Client: What surface of the target does the binder cover?

Consultant: The target is the plasmid stabilization protein ParE from Burkholderiaceae. The binder covers a groove between its helices, the edge of its sheet and a largely hydrophobic patch beside its C-terminal helix. All structures and changes in binding here are computed, not measured.

Client: The target sequence is: MGQAKLKLLILEEAQEDTKDLCRYILRSFSAETWKQTSAELAVTFGNIRQFPQSGYVPAELSDFGCLNFREALSGRNRAIYGVCDDAIYIHFVTDTRRDLRTLLQKRLLRSRW

The starting minibinder, our first lead, is: DEELRELIRELRRLIRWARPESFWKNRAGVRRLINVVLRLEILEASSYGKPKIDDSVKEIRSYFNSIIEELLQ

A model of the two together, with the target as the first chain:
Amino acid sequence: MGQAKLKLLILEEAQEDTKDLCRYILRSFSAETWKQTSAELAVTFGNIRQFPQSGYVPAELSDFGCLNFREALSGRNRAIYGVCDDAIYIHFVTDTRRDLRTLLQKRLLRSRW
Amino acid sequence: DEELRELIRELRRLIRWARPESFWKNRAGVRRLINVVLRLEILEASSYGKPKIDDSVKEIRSYFNSIIEELLQ
């Protein structure tokens, strides 16, 4: 097979997404819900690392012709990732109901550029 | 880095163009915005030497478990 598992990197913006998700869950639900959610996310990230081509291109990305990014579902959440330079980069971790425009606008507000 | 500087310059132009609602119907413009933003995130991670979570599922799980401790303090 010759396959080495690619390194999986959670980008700074996805780390901020994850903290936002945790804050939301603690405020609206419970620490027990976060334990369940984070366990599901960890399984999903493991699956991404094992099978990086198994995710689907999200409809809103394919509508704009951005075919190099995929999503993997994790309960009510999703991770949006891409493969570049022999590494897997996690760009977003968010509720599946949050649309791409909202996610991008938030990124522009957090950008130090 | 030349690529980083060019992308930052282009992002600044795109941010201004992305303010009107009509921009989000411009398929090529939105595609370019997505690609610029996501490429900058990768280059930033490589260029600034910031710690990355780049290990096994075990380290990913530990990362997720630590978030709640930070937020509850």

The first step puts alanine in place of Ile8, lysine in place of Arg31, methionine in place of Leu33 and glutamine in place of Asn65. Arg31 hydrogen-bonds to the target's Phe64 backbone, Leu33 touches target Leu108, and the others contribute little contact. Does the binder attach better?

Consultant: No, it is predicted to attach about as before, so the lead stays. Lys31 loses the hydrogen bond, Met33 keeps its partner and Ala8 meets target Trp113. Losses and gains may cancel.

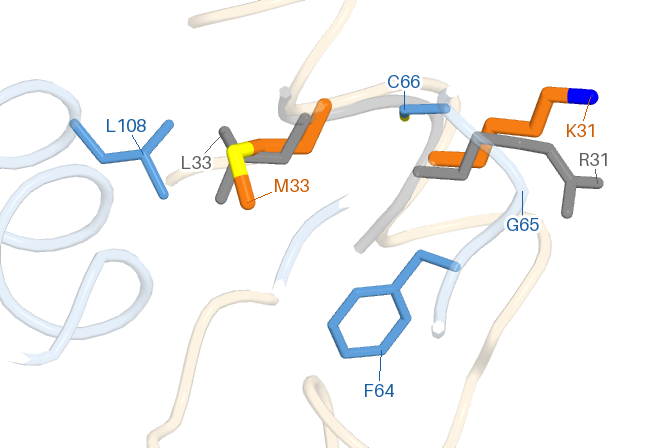
Lysine in place of Arg31 and methionine in place of Leu33 near target Phe64 and Leu108, with old side chains gray, new ones orange and target residues blue. Dashes in these pictures mark polar contacts in a single prediction; the text counts only contacts that most of the models share.

Client: Next come tryptophan in place of Ile42, which rests on target Cys84, Tyr89 and His91, and asparagine in place of Glu70, which pairs with target Lys19. Does complementarity improve?

Consultant: No, predicted binding worsens. Trp42 hydrogen-bonds to target Tyr89 but leaves His91, and neutral Asn70 gives up the salt bridge. Either loss could be responsible.

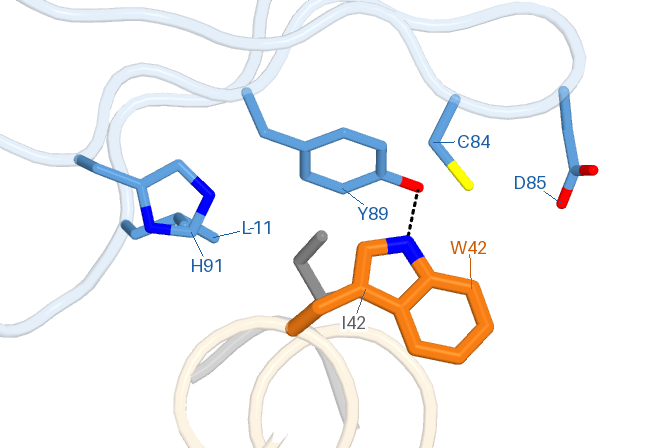
Tryptophan in place of Ile42, beside target Cys84, Tyr89 and His91.

Client: Take phenylalanine in place of Leu11, methionine in place of Arg12, valine in place of Ile42 and lysine in place of Ile67. Leu11 touches target Trp113, Arg12 grazes it, Ile42 sits on the sheet, and Ile67 meets target Thr18, Lys19, Cys22 and Trp34. Better or worse?

Consultant: Much worse in the prediction, with no reliable bound arrangement. Lys67 would bring charge into a largely nonpolar groove, but the swaps cannot be separated.

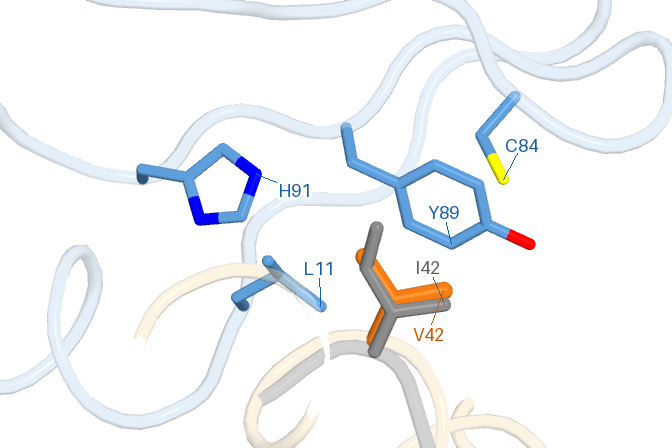
Valine in place of Ile42, near target Cys84, Tyr89 and His91.

Client: Does lysine in place of Ile15, a first-helix residue against target Leu108, hurt binding?

Consultant: Yes, predicted binding suffers badly, and the binder finds no convincing placement. Burying a charge against leucine is probably costly, and it may also disturb the binder's fold.

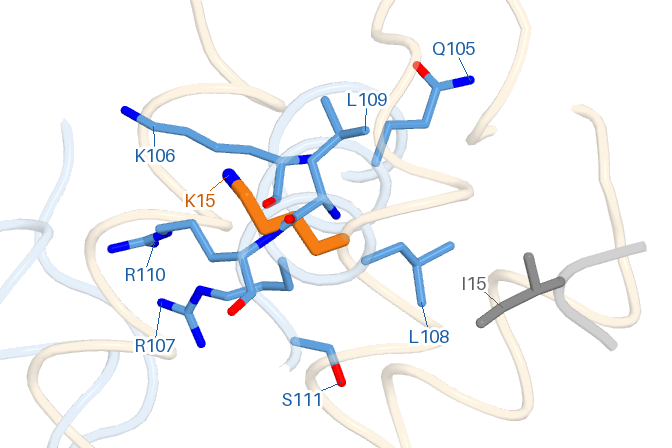
Lysine in place of Ile15, laid onto the earlier pose near target Leu108.

Client: Consider isoleucine in place of Arg31, which lies along the target's Phe64 to Cys66, and valine in place of Ile53, which touches target Ile10. Does this variant hold on more tightly?

Consultant: Seemingly not; its modelled grip loosens. Both shorter side chains only skim the target, and the hydrogen bond from position 31 disappears. Lost reach is a plausible cause.

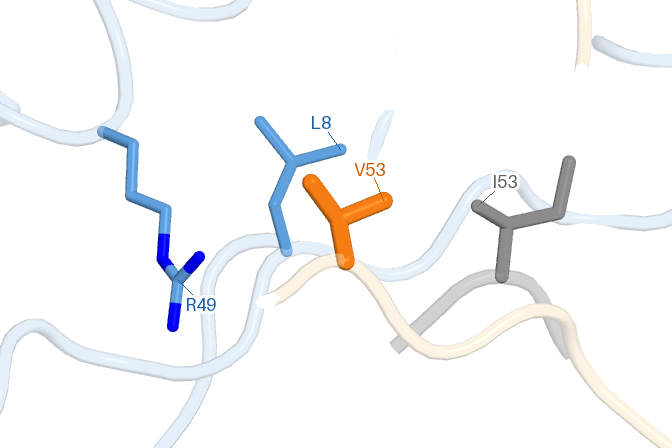
Valine in place of Ile53 near target Leu8 and Arg49, with the old binder laid onto the new pose.

Client: With isoleucine in place of Leu40, against target Trp113, and valine in place of Ile67, in the groove by target Trp34, does it attach better?

Consultant: Yes, it is predicted to attach better, and this becomes the current lead. Both keep their partners, so their contacts don't explain the gain. Relief of repulsion elsewhere, such as between binder Glu44 and target Glu12, might contribute.

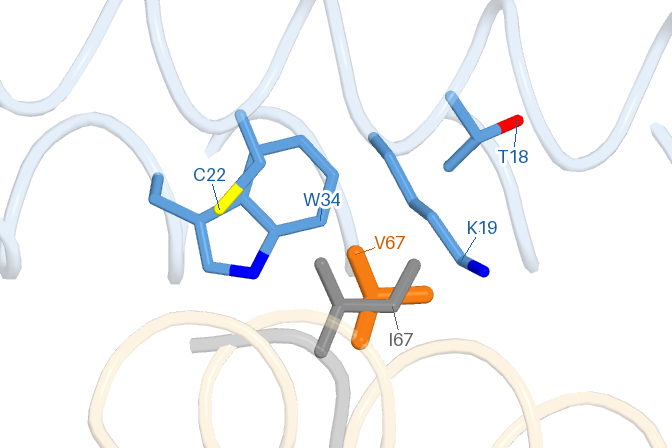
Valine in place of Ile67, among target Thr18, Lys19, Cys22 and Trp34.

Client: Does phenylalanine in place of Ile53, the strand residue on target Ile10, improve the fit?

Consultant: No, computed binding is unchanged, and the lead stands. Phe53 keeps that contact and pairs its backbone with target Leu8, but neighboring Lys52 leaves target Leu9, perhaps offsetting this.

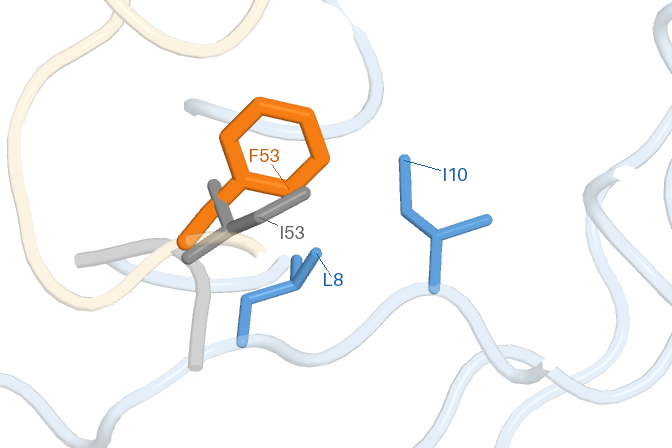
Phenylalanine in place of Ile53, beside target Leu8 and Ile10.

Client: Now arginine in place of Lys50, phenylalanine in place of Lys52, phenylalanine in place of Tyr63 and leucine in place of Gln73. Lys52 touches target Leu9, Tyr63 touches target Ile10 and Gln15, and the others have no steady partner. Does binding improve or worsen?

Consultant: It is predicted to improve, and all these swaps are carried forward. Arg50 forms a salt bridge with target Glu12, Phe52 spreads over target Lys7, Leu8, Leu9, Ala87 and Tyr89, Phe63 adds target Thr18, and Leu73 stays free. Covering more of the sheet probably helps, though the credit cannot be divided here.

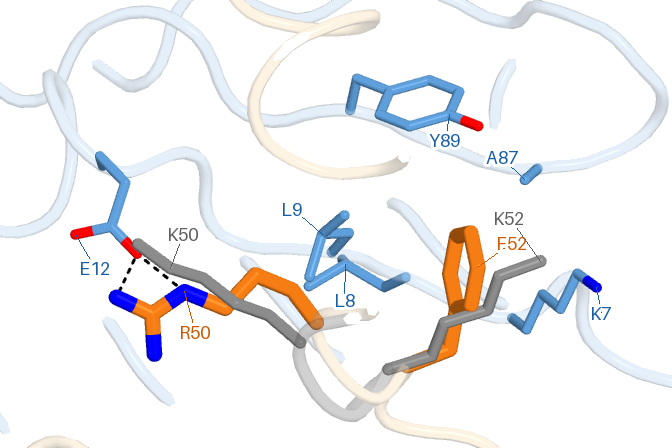
Phenylalanine in place of Lys52 and arginine in place of Lys50, near target Leu9, Glu12 and Tyr89.

Client: What about leucine in place of Arg31, still bonded to the target's Phe64 backbone, with valine in place of Ile53, now on target Leu8 and Ile10? Does that hurt?

Consultant: Yes, it hurts predicted binding. Leu31 retains only target Cys66, and Val53 loses the backbone pairing with target Leu8. Again, either shortened side chain could be the cause.

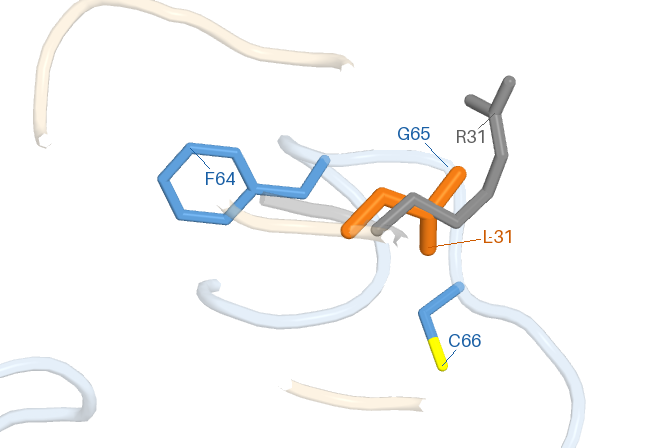
Leucine in place of Arg31, beside target Phe64, Gly65 and Cys66.

Client: Suppose we have alanine in place of Arg27, which hydrogen-bonds to the target's Asp63 backbone, and leucine in place of Ile42, on target Tyr89 and His91. Is the hold tighter?

Consultant: Seemingly not; the modelled grip loosens greatly. Alanine cannot make that bond, and Leu42 trades target His91 for Cys84. Both anchors may matter, but neither swap is isolated.

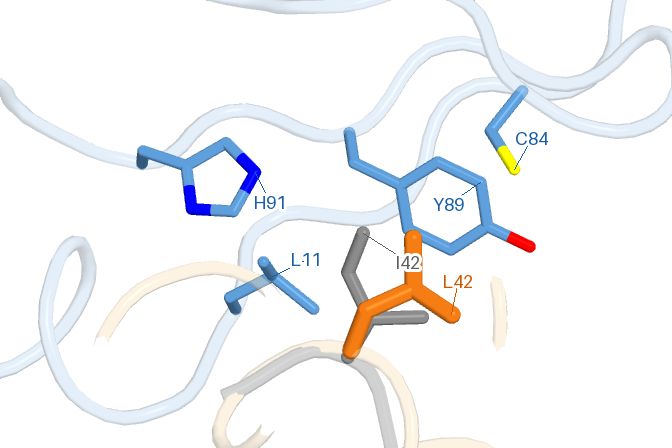
Leucine in place of Ile42, near target Cys84, Tyr89 and His91.

Client: The next step has methionine in place of Ile34, nestled among target Leu61, Phe64, Cys66 and Leu104, and leucine in place of Ile53, on target Leu8 and Ile10. Does it attach better?

Consultant: No, it is expected to attach far less well. Met34 reaches target Phe92 and Leu100 but leaves Phe64, while Leu53 keeps its partners. The contacts hardly explain such a drop; flexible methionine may suit the pocket poorly.

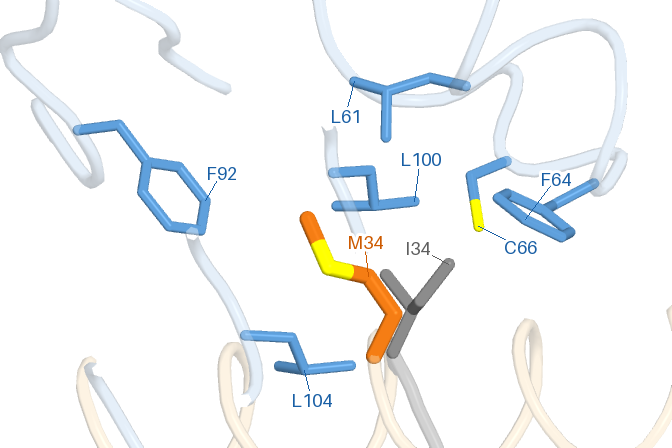
Methionine in place of Ile34, among target Leu61, Phe64, Phe92 and Leu104.

Client: Does isoleucine in place of Arg12, which now rests on target Trp113, improve complementarity?

Consultant: No, predicted binding worsens. Ile12 makes no lasting contact. Arginine's long, flat-ended side chain probably reaches the indole ring where a short branched one cannot.

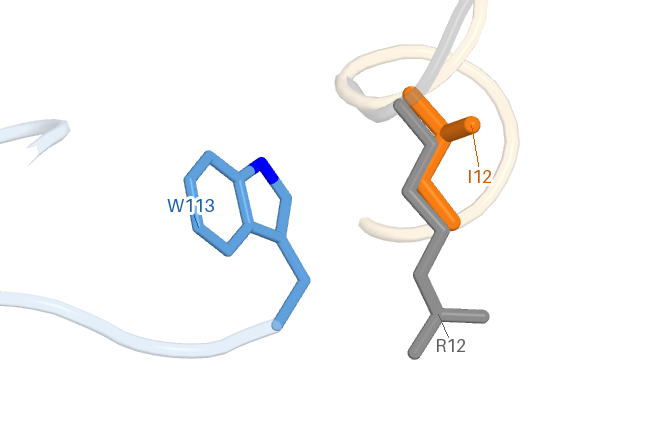
Isoleucine in place of Arg12, near target Trp113.

Client: Ile8 also touches target Trp113 in the current lead. Does lysine in place of Ile8 improve or worsen things?

Consultant: Neither; the prediction looks neutral, so isoleucine stays. Lys8 lets go of the ring, suggesting that this contact is peripheral.

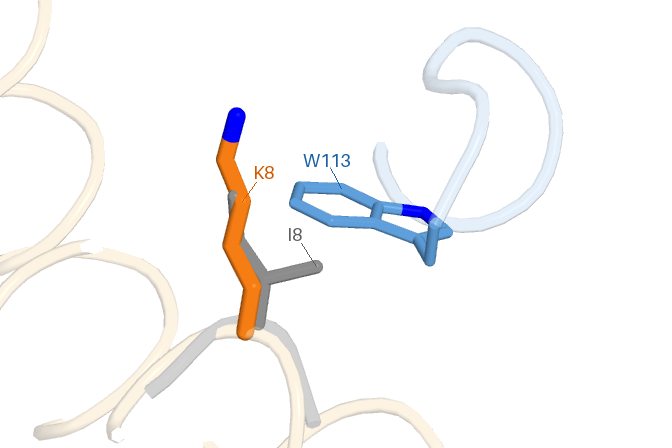
Lysine in place of Ile8, near target Trp113.

Client: Does glutamine in place of Phe52, which covers the target's sheet from Lys7 across to Tyr89, hurt?

Consultant: Yes, it hurts computed binding. Gln52 keeps only target Leu9, as the original lysine did. This lone swap suggests that the ring's broad nonpolar coverage matters in this lead.

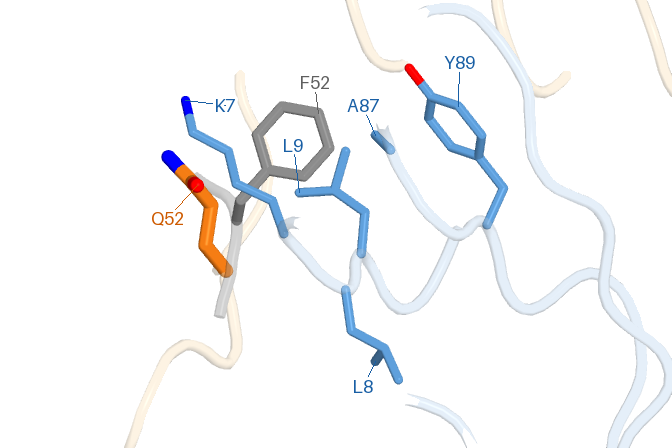
Glutamine in place of Phe52, near target Leu8, Leu9 and Tyr89.

Client: Then phenylalanine in place of Leu38, on target Phe69, His91 and Phe92, and tyrosine in place of Phe63, on target Ile10, Gln15 and Thr18. A tighter hold?

Consultant: Seemingly not; the predicted grip stays similar, and neither swap is kept. Phe38 has the same partners, and Tyr63 drops only target Thr18. Both sites appear to tolerate a related side chain.

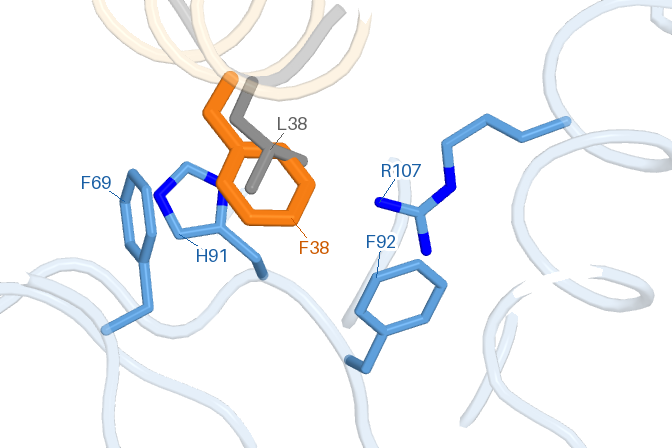
Phenylalanine in place of Leu38, against target Phe69, His91 and Phe92.

Client: Take leucine in place of Ile34, alanine in place of Leu38, alanine in place of Ile40 and lysine in place of Ala45. Ile34 and Leu38 fill the hydrophobic patch, Ile40 touches target Trp113, and Ala45 brushes target Leu9 and Leu11. Does it attach better?

Consultant: No, it is predicted to attach far less well, with no dependable bound structure. The alanines remove nonpolar bulk from the central helix, a likely cause, though the other swaps may contribute.

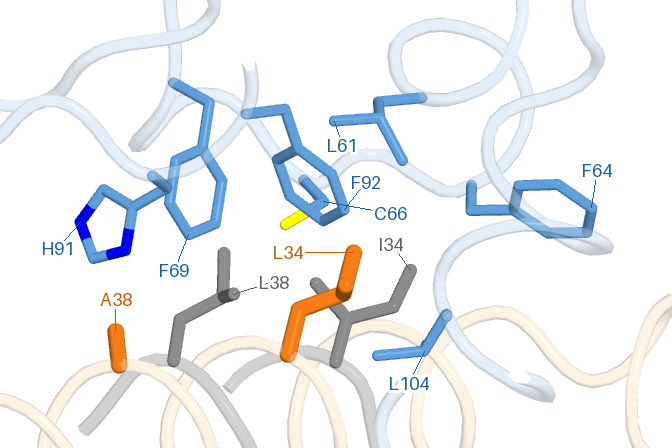
Leucine in place of Ile34 and alanine in place of Leu38, near target Leu61, Phe69 and Phe92.

Client: Does isoleucine in place of Asp54, which touches target Lys7 and bonds through its backbone to target Arg49, improve the fit?

Consultant: Yes, predicted binding improves, giving a new lead. The strand shifts register: Ile54 pairs its backbone with target Leu8 and lies against Leu8 and Ile10, while Phe52 now pairs with target Ile10. Isoleucine favors strands and probably suits this nonpolar edge better than aspartate.

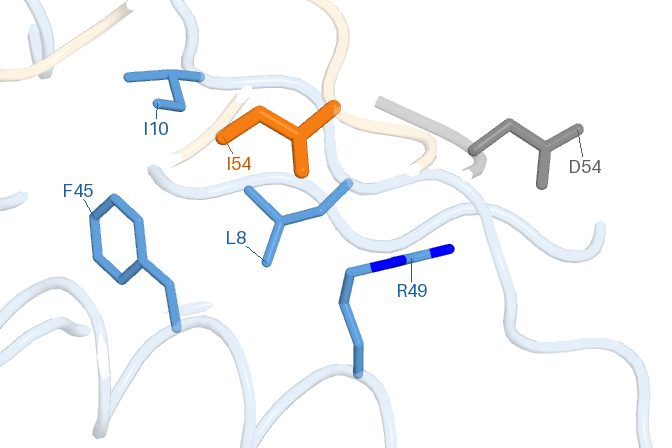
Isoleucine in place of Asp54 near target Leu8 and Ile10, with the old binder laid onto the new pose.

Client: Ile53 now only grazes target Lys7, Leu8 and Leu9. Does valine in place of Ile53 improve or worsen binding?

Consultant: Neither; it looks neutral in the model, and isoleucine stays. Val53 grazes the same residues. That hints that losing Arg31 drove the earlier paired setbacks, but the strand sat differently then.

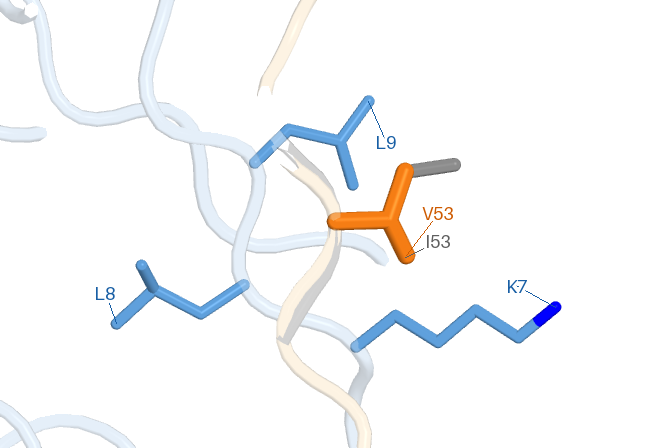
Valine in place of Ile53, near target Lys7, Leu8 and Leu9.

Client: Which design is best overall?

Consultant: The current lead, which carries Ile40, Arg50, Phe52, Ile54, Phe63, Val67 and Leu73. It is predicted to bind far better than the start, with a confidently modelled interface.

Its sequence is: DEELRELIRELRRLIRWARPESFWKNRAGVRRLINVVLRIEILEASSYGRPFIIDSVKEIRSFFNSVIEELLL

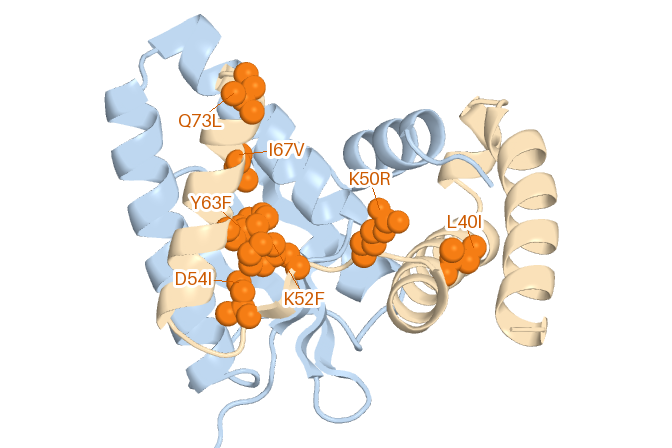
The final complex, with the target pale blue, the binder pale orange and side chains that differ from the start as orange spheres.

Client: So what does this target want from a binder?

Consultant: The predictions favor nonpolar side chains on its hydrophobic surfaces: binder Ile15 against target Leu108, Ile34 and leucine or phenylalanine at 38 in the central patch, and Ile42 against target His91. Binder Phe64 and a compact Val67 occupy the helical groove. Along the target's Leu8 to Ile10, they favor a paired strand with phenylalanine at 52 and isoleucine at 54.

At the rim, they favor long, charged side chains: binder Arg12 on target Trp113 and, on evidence from combined swaps only, Arg27 and Arg31 bonding to the target's backbone and Glu70 pairing with target Lys19. Binder position 8 looks forgiving, as does 53 once the strand has shifted. They argue against charge at 15, glutamine at 52 and short replacements for those arginines, and more tentatively against reshaping 34 or 42 or trimming the central helix to alanine.